# A nanobody against a bacterial response regulator

The surface this nanobody covers is part helix, part loop. The helices offer hydrophobic side chains alongside charged ones, while the loops include arginine-rich stretches near both ends of the chain. The target is a bacterial response regulator transcription factor, and the binder is a VHH of 119 residues.

Target sequence: MKSRRSRSLSVGRLTLDVATRTAQVDGTPVPLTSREYEVLEFLTLMKGVVLTKDMILDKLYGGVDEPDAKIVDVFICKIRRKLRAASGGEPLIETVWGRGYVLRAPGHRVMDLSAVPPRRRRMHG

Starting binder: QVQLVESGGGLVQPGGSLRLSCAASGRISGNYIMNWVRQPPGKGLEWVSGILLKYNAKTYADSVEGRFTIIRDNDKKMVYLQMTSLKTEDTAVYYCARTDIRTLEIDYEGQGTQVTVSS

Predicted starting complex, target first:
């Protein structure tokens, strides 16, 4: 039996459409490259958890031909600029100096599971 | 591909505690988040807590932070949810679910375990 992807992942005003790999803030599209989307998705999945640059690189490259960790700083810089343009200036991604990056927003992480129906084992006694 | 079975639910008074268990049939590896999600009566699924196994990184919904603790035991292939200070709004069927962090596919195939918080 095959599970399906969650259609959206939301934290506060930020919504990610997992199937189309797109982001919006309060309905305003945020134009991200593929790598920028992956970084933002990972931060959103791990809301409130400081992700080190090495964790982010491992997520993006899987340990294969990894670039210098400084590229993560470039991705974050670009994501912040784009989010800020869409959100009217509210910061979502924080730098934790000497450690990495964290997505902080008030409210709940919402994962829309309606597109992934619950499955039951056929076993029924 | 992995089979997940929830247990440990029950009836408890407000302020009480329960520990839910999730037994996995196969290997729980580092590129997965193990999650607890819940479905309150008449409502949709609500994410509660997750742990990214590779880094032992734990995350919680705001409504449960400080009251619930997610715990894993790799040797026993178990994930637990230790719940304390339970409230009536915690009443739900609780499911264990696995998220692949690369594809974001979510597996949940158990029947869930009912938690009822009532005075």
């Amino acid at each position: 039996m095959k599970s399906r992807r969650s259609r959206s992942l939301s934290v506060g005003r930020l919504t990610l459409d997992v199937a189309t790999r797109t982001a919006q803030v309060d309905g305003t599209p945020v134009p991200l490259t593929s790598r920028e989307y992956e970084v933002l998705e990972f931060l959103t999945l791990m809301k409130g958890v400081v992700l080190t640059k090495d964790m982010i690189l491992d997520k993006l490259y899987g340990g294969v031909d990894e670039p210098d960790a400084k590229i993560v700083d470039v991705f974050i810089c670009k994501i912040r600029r784009k989010l800020r343009a869409a959100s009217g200036g509210e910061p979502l991604i924080e730098t934790v100096w000497g450690r990495g990056y964290v997505l902080r927003a008030p409210g709940h992480r919402v994962m829309d599971l309606s597109a992934v129906p619950p499955r039951r084992r056929r076993m029924h006694g | 591909q992995v089979q997940l079975v929830e247990s440990g639910g029950g009836l408890v008074q407000p302020g009480g505690s329960l520990r839910l268990s999730c037994a996995a049939s196969g290997r729980i590896s580092g590129n997965y988040i193990m999650n607890w999600v819940r479905q309150p009566p008449g409502k949709g699924l609500e994410w509660v807590s997750g742990i990214l196994l590779k880094y032992n990184a734990k995350t919680y919904a705001d409504s449960v932070e400080g009251r619930f603790t997610i715990i894993r035991d790799n040797d026993k292939k178990m994930v637990y949810l230790q719940m304390t200070s339970l409230k009536t709004e915690d009443t739900a069927v609780y499911y264990c679910a696995r998220t692949d962090i690369r594809t974001l596919e979510i597996d949940y195939e158990g029947q869930g375990t009912q938690v009822t918080v009532s005075s």

Every structure and binding effect here is computed, not measured. Residues are numbered sequentially along each chain, without an antibody numbering scheme. Each round changes the running best, which at first is the starting binder.

## CDR2, CDR3 and the helical face

Round 1. I'm curious: does the binder change L104->N leave the target bound more firmly than the running best does?

Result: No, about as firmly, by prediction, so it is not kept. In CDR3, L104 rests against target V18, E41 and L45. Asparagine keeps the first two contacts, loses the third and adds a hydrogen bond to E41. Either that bond compensates, or the leucine contributes little.

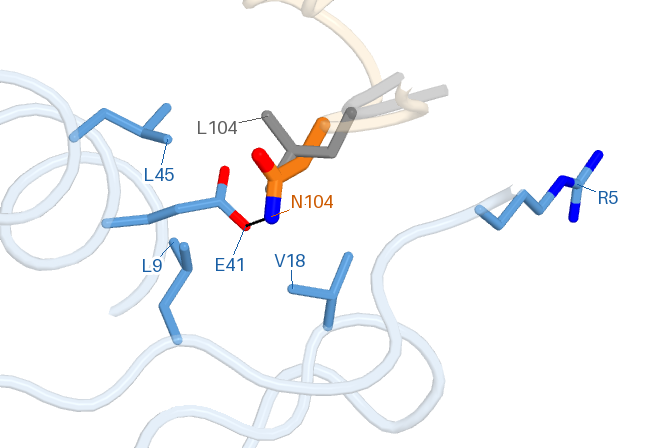
L104->N, with the old side chain in gray, the new one in orange, and target residues including V18, E41 and L45 in blue. Here and below, any dashes link polar atoms that lie close in one sampled model; the discussion ignores those that don't recur across predictions.

Round 2. Thinking about Y55->N with I101->L for the binder. Worth it?

Result: Probably not; binding is predicted to fall sharply, and the pair is dropped. In CDR2, Y55 lies against target M55 and hydrogen-bonds to target D58, while binder I101 leans on target K59. The variant cannot be placed reliably on the target, so its new contacts are unknown, and this round cannot separate the two changes.

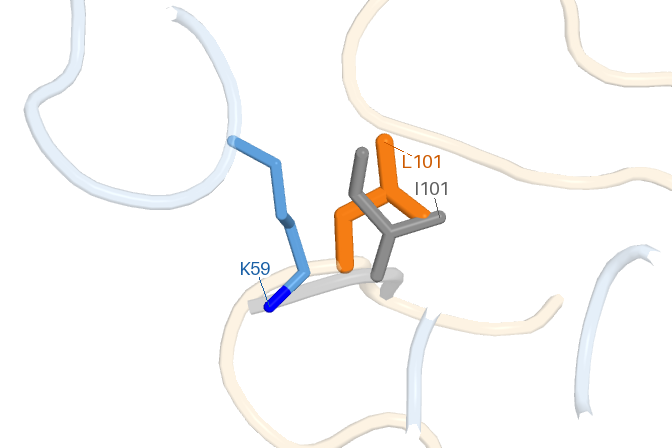
I101->L beside target K59, with the variant laid onto the earlier design's pose.

Round 3. Is binding lost with T59->I?

Result: No, it is predicted to be preserved, and the running best stands. Binder T59, just past CDR2, hydrogen-bonds to the backbone of target K47. Isoleucine has no hydroxyl for that bond and instead touches target M46 and R109. Binder L104 also gains a backbone hydrogen bond to target R7. The exchange appears to be an even one.

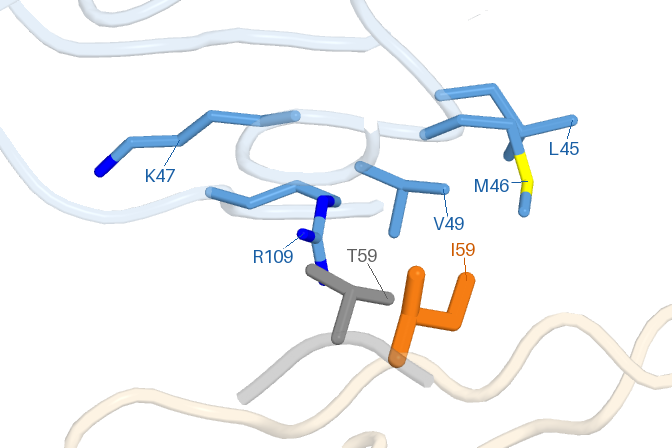
T59->I among target residues including M46, K47 and R109.

Round 4. Might you tell me whether Y55->N alone makes this a weaker binder?

Result: Yes, a far weaker one in the prediction, so tyrosine stays. Again no dependable pose emerges, and this change is enough to account for round 2, leaving the effect of I101->L unknown. Tyrosine offers both a ring for target M55 and a hydrogen bond to target D58. Asparagine is probably too small to do both jobs.

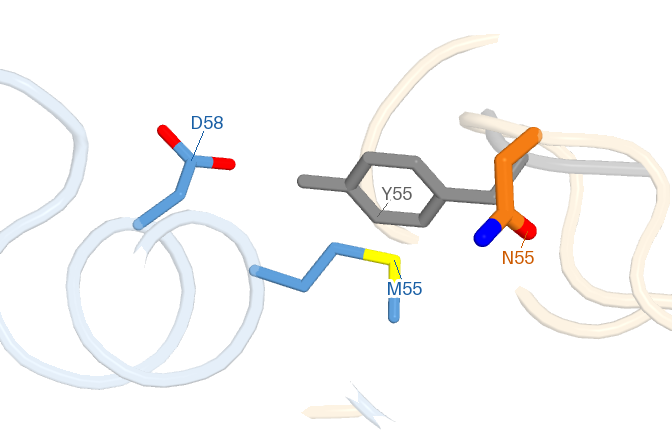
Y55->N with target M55 and D58.

## CDR3 between the target's N-terminus and K59

Round 5. Would the variant with K58->T and I106->E bind more weakly than the running best, or more strongly?

Result: Probably neither; predicted binding is roughly equal, and neither change is kept. Binder position 58 only grazes target V49, as lysine or threonine. Binder position 106 trades hydrophobic contact with target M111 for a backbone-to-backbone hydrogen bond with target R4, a kind of bond that needs no particular side chain.

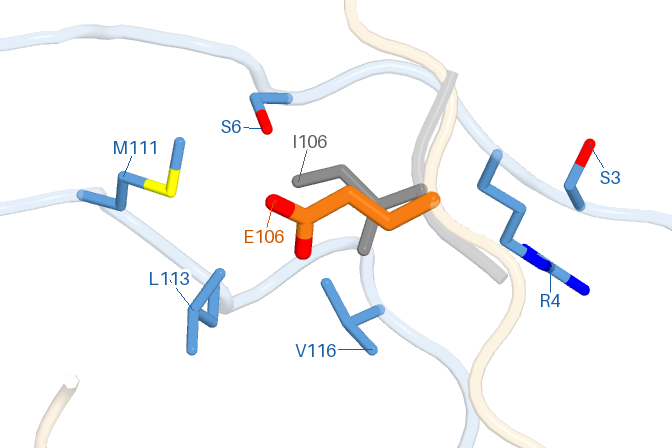
I106->E with target residues including R4, S6 and M111.

Round 6. I'd appreciate your insight: does E105->I hold the target more firmly than the running best does?

Result: Yes, more firmly, by prediction, and this becomes the running best. Binder E105 merely brushes target R4 and R5, so its charge seems little used. Isoleucine settles against target S3, and its neighbors engage too: binder I106 meets target S6, binder Y108 meets target R4, and binder E109 hydrogen-bonds to the backbone of target M1. The branched side chain may help CDR3 lie along the target's N-terminus.

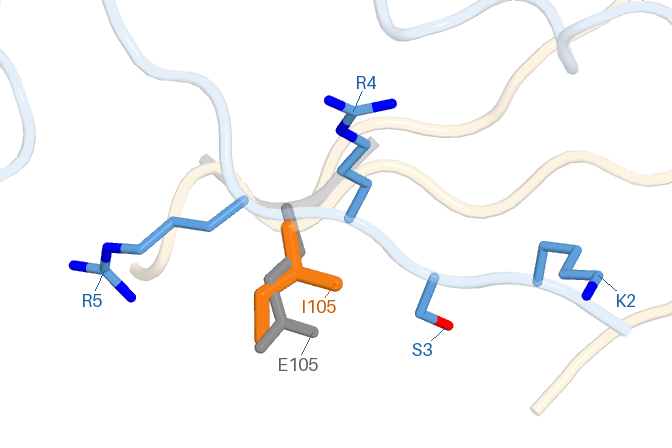
E105->I beside target K2, S3, R4 and R5.

Round 7. How about I28->T together with I105->E. Worth it?

Result: Not for binding; little difference is expected, and the running best keeps both isoleucines. Binder position 28, in CDR1, makes no lasting target contact either way. Glutamate at 105 gives up target S3 and hardly reaches R4. The pose shifts: binder I33 and L52 leave target M46 while binder T59 reaches it, and binder V37 finds target L113. Such rearrangement may offset the reversal of round 6, so isoleucine's advantage seems to depend on context.

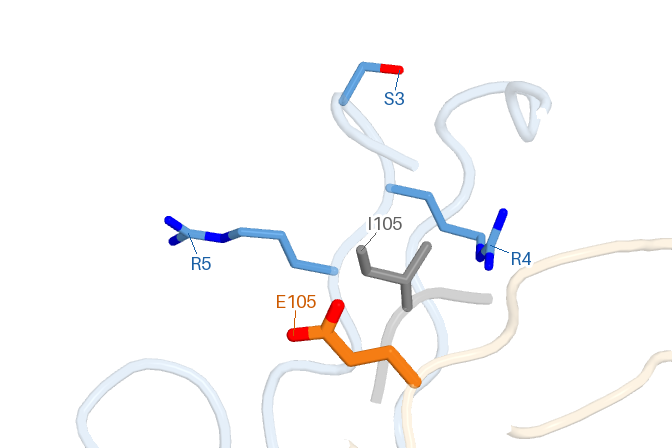
I105->E near target S3, R4 and R5.

Round 8. Is binding lost with I101->T and R102->W?

Result: Yes, predicted binding declines steeply, and both are discarded. Before, binder I101 rests on target K59 and binder R102 hydrogen-bonds to that residue's backbone. After, threonine contacts target L45 instead, and tryptophan scarcely reaches K59. The backbone hydrogen bond from binder T103 to target R5 also disappears. The loop may be unseated, though neither change can be blamed alone.

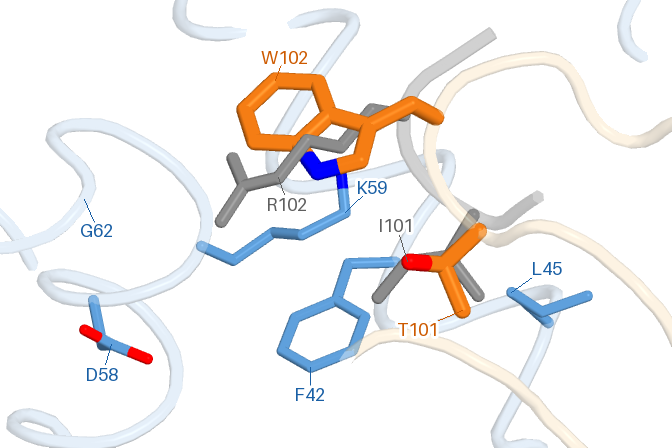
I101->T and R102->W with target residues including L45, D58 and K59.

Round 9. I was wondering whether R102->T with I105->E makes this a weaker binder.

Result: Yes, it is predicted to be weaker, and the running best stands. Threonine at 102 loses the bond to target K59 and finds no stable partner. In a shifted pose, binder E105 leaves target S3 and forms a salt bridge with target R120. That apparently fails to repay the losses, which include contacts with target R5, M46 and V116.

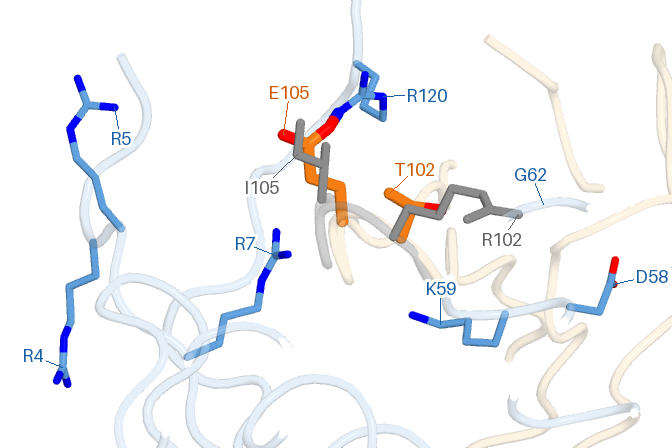
R102->T and I105->E with target residues including R5, K59 and R120.

Round 10. Would the I105->F variant be weaker than the running best, or stronger?

Result: Weaker, the prediction says, so isoleucine stays. Phenylalanine lies against target R5 instead of S3. Aromatic rings often pair well with arginine, so the contacts alone do not explain the decline. Shape may matter more here than hydrophobicity.

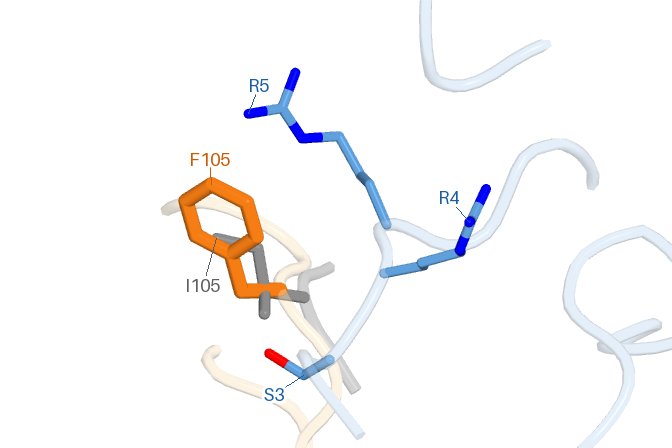
I105->F next to target S3, R4 and R5.

## The methionine patch and the target's tails

Round 11. I'm curious whether A57->L with I106->M leaves the target bound more firmly than the running best does.

Result: Yes, modelled binding is firmer, and both changes enter the running best. In CDR2, A57 hardly reaches target M46 and V49. The longer leucine contacts both, plus target M55, a natural match for this hydrophobic patch. Binder M106 keeps the backbone hydrogen bond with target R4 but loses isoleucine's contact with target S6. The contacts point toward the leucine, but neither change is tested alone.

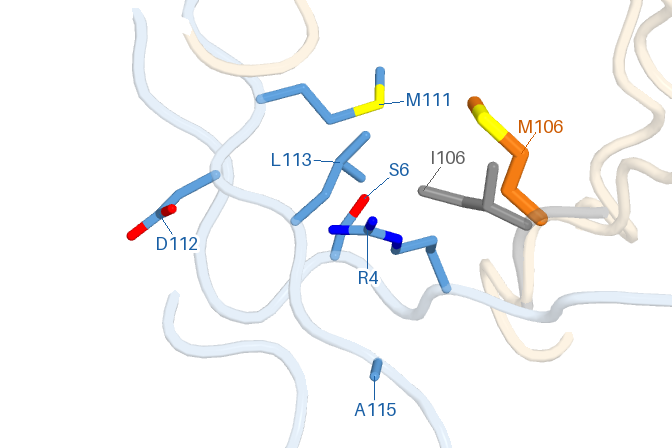
I106->M with target residues including R4, S6, M111 and L113.

Round 12. Considering Y108->A for the binder. Worth it?

Result: Not for binding; no real difference is expected, and tyrosine stays. Binder Y108 touches and hydrogen-bonds to both target K2 and R4. Alanine touches only target M1, while binder W47 gains contact with target M111. These tyrosine contacts seem dispensable, perhaps because a chain end can readily rearrange.

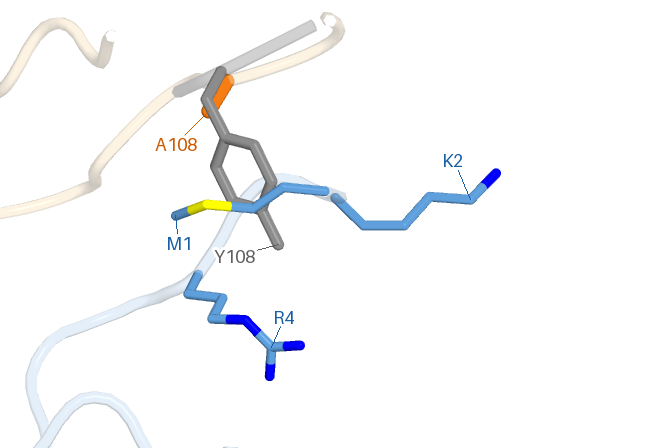
Y108->A beside target M1, K2 and R4.

## CDR1 and CDR3 around the target's helices

Round 13. Is binding lost with I33->V and I105->R?

Result: Yes, computed binding declines, and the pair is set aside. In CDR1, I33 rests on target L45, which the shorter valine hardly reaches. Binder I105 now only skims target S3, R4 and R5, whereas arginine hydrogen-bonds to S3 and lies against R5. Lost hydrophobic contact, added positive charge beside a basic segment, or both could be responsible.

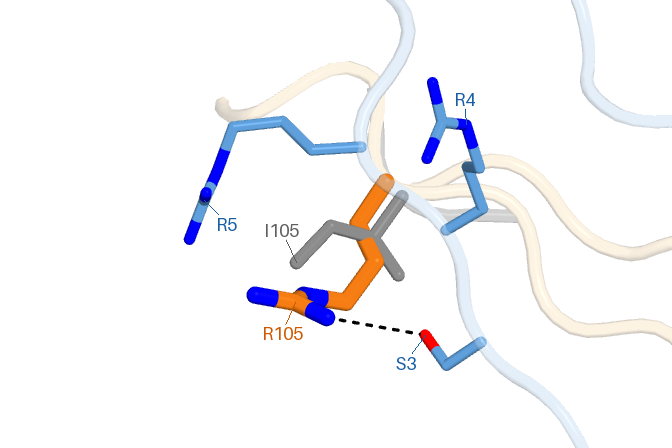
I105->R with target S3, R4 and R5.

Round 14. Could you tell me if R102->N makes this a weaker binder?

Result: Not weaker, just about equivalent in the prediction, so arginine stays. Binder R102 hydrogen-bonds to the backbone of target K59 but also brings two positive charges together. Asparagine makes only faint contact, plausibly shedding the bond and the repulsion at once. Losing this arginine is therefore unlikely to be the whole story in rounds 8 and 9.

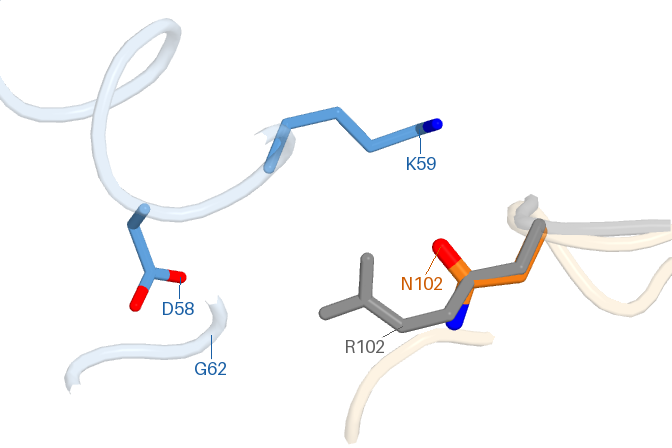
R102->N near target D58, K59 and G62.

Round 15. Would the L104->G variant bind more weakly than the running best, or more strongly?

Result: More strongly, by prediction, and it becomes the running best. Leucine sits against target V18, E41 and L45, which glycine only grazes. The pose shifts, and binder I33, L45 and W47 gain contacts with target M46, L113 and M111, respectively. Binder L57 and T59 leave target M46, and binder D62 loses a hydrogen bond to target H108. Since asparagine is neutral here in round 1, the benefit may come from the room or backbone freedom that glycine provides.

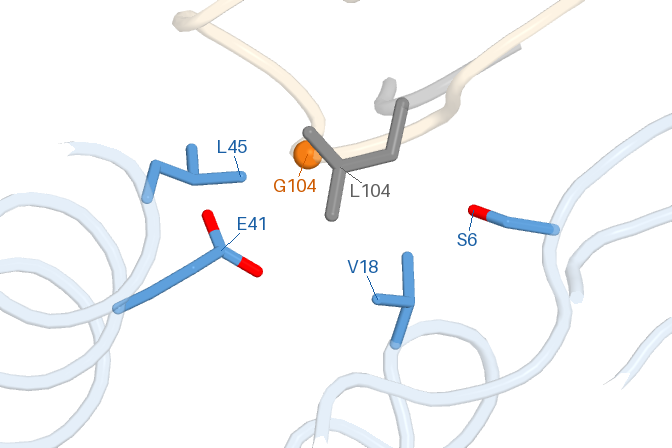
L104->G with target S6, V18, E41 and L45.

## The interface as a whole

The best design overall carries A57->L, L104->G, E105->I and I106->M, and is predicted to bind far better than the starting binder.

Final binder: QVQLVESGGGLVQPGGSLRLSCAASGRISGNYIMNWVRQPPGKGLEWVSGILLKYNLKTYADSVEGRFTIIRDNDKKMVYLQMTSLKTEDTAVYYCARTDIRTGIMDYEGQGTQVTVSS

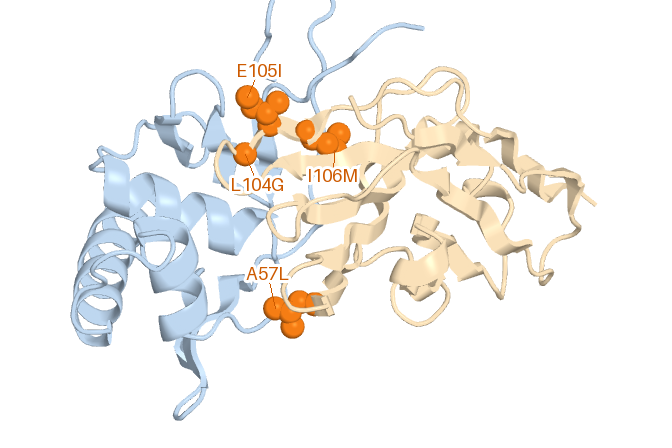
The whole final complex, with the target in pale blue, the binder in pale orange, and side chains that differ from the start as orange spheres.

What does this target want from a binder? Most clearly, the predictions favor tyrosine at binder position 55, against target M55 and D58. Nearby, binder K54 forms a salt bridge with D58, and hydrophobic binder residues I33, L52 and L57 cover target F42, L45, M46, V49 and M55. From the framework, L45 and W47 meet the target's C-terminal stretch, and D62 pairs with target K47. None of these supporting positions is tested alone.

In CDR3, the predictions favor glycine at 104 and isoleucine at 105, in a loop whose positions 106 and 108 pair backbone to backbone with the target's N-terminus. They tolerate asparagine at 102 and alanine at 108.

They disfavor asparagine at binder position 55 and phenylalanine at 105, along with the pairs I101->T with R102->W, R102->T with I105->E, and I33->V with I105->R. Overall, they favor a covered hydrophobic patch and a CDR3 with room to settle, even at the cost of individual contacts.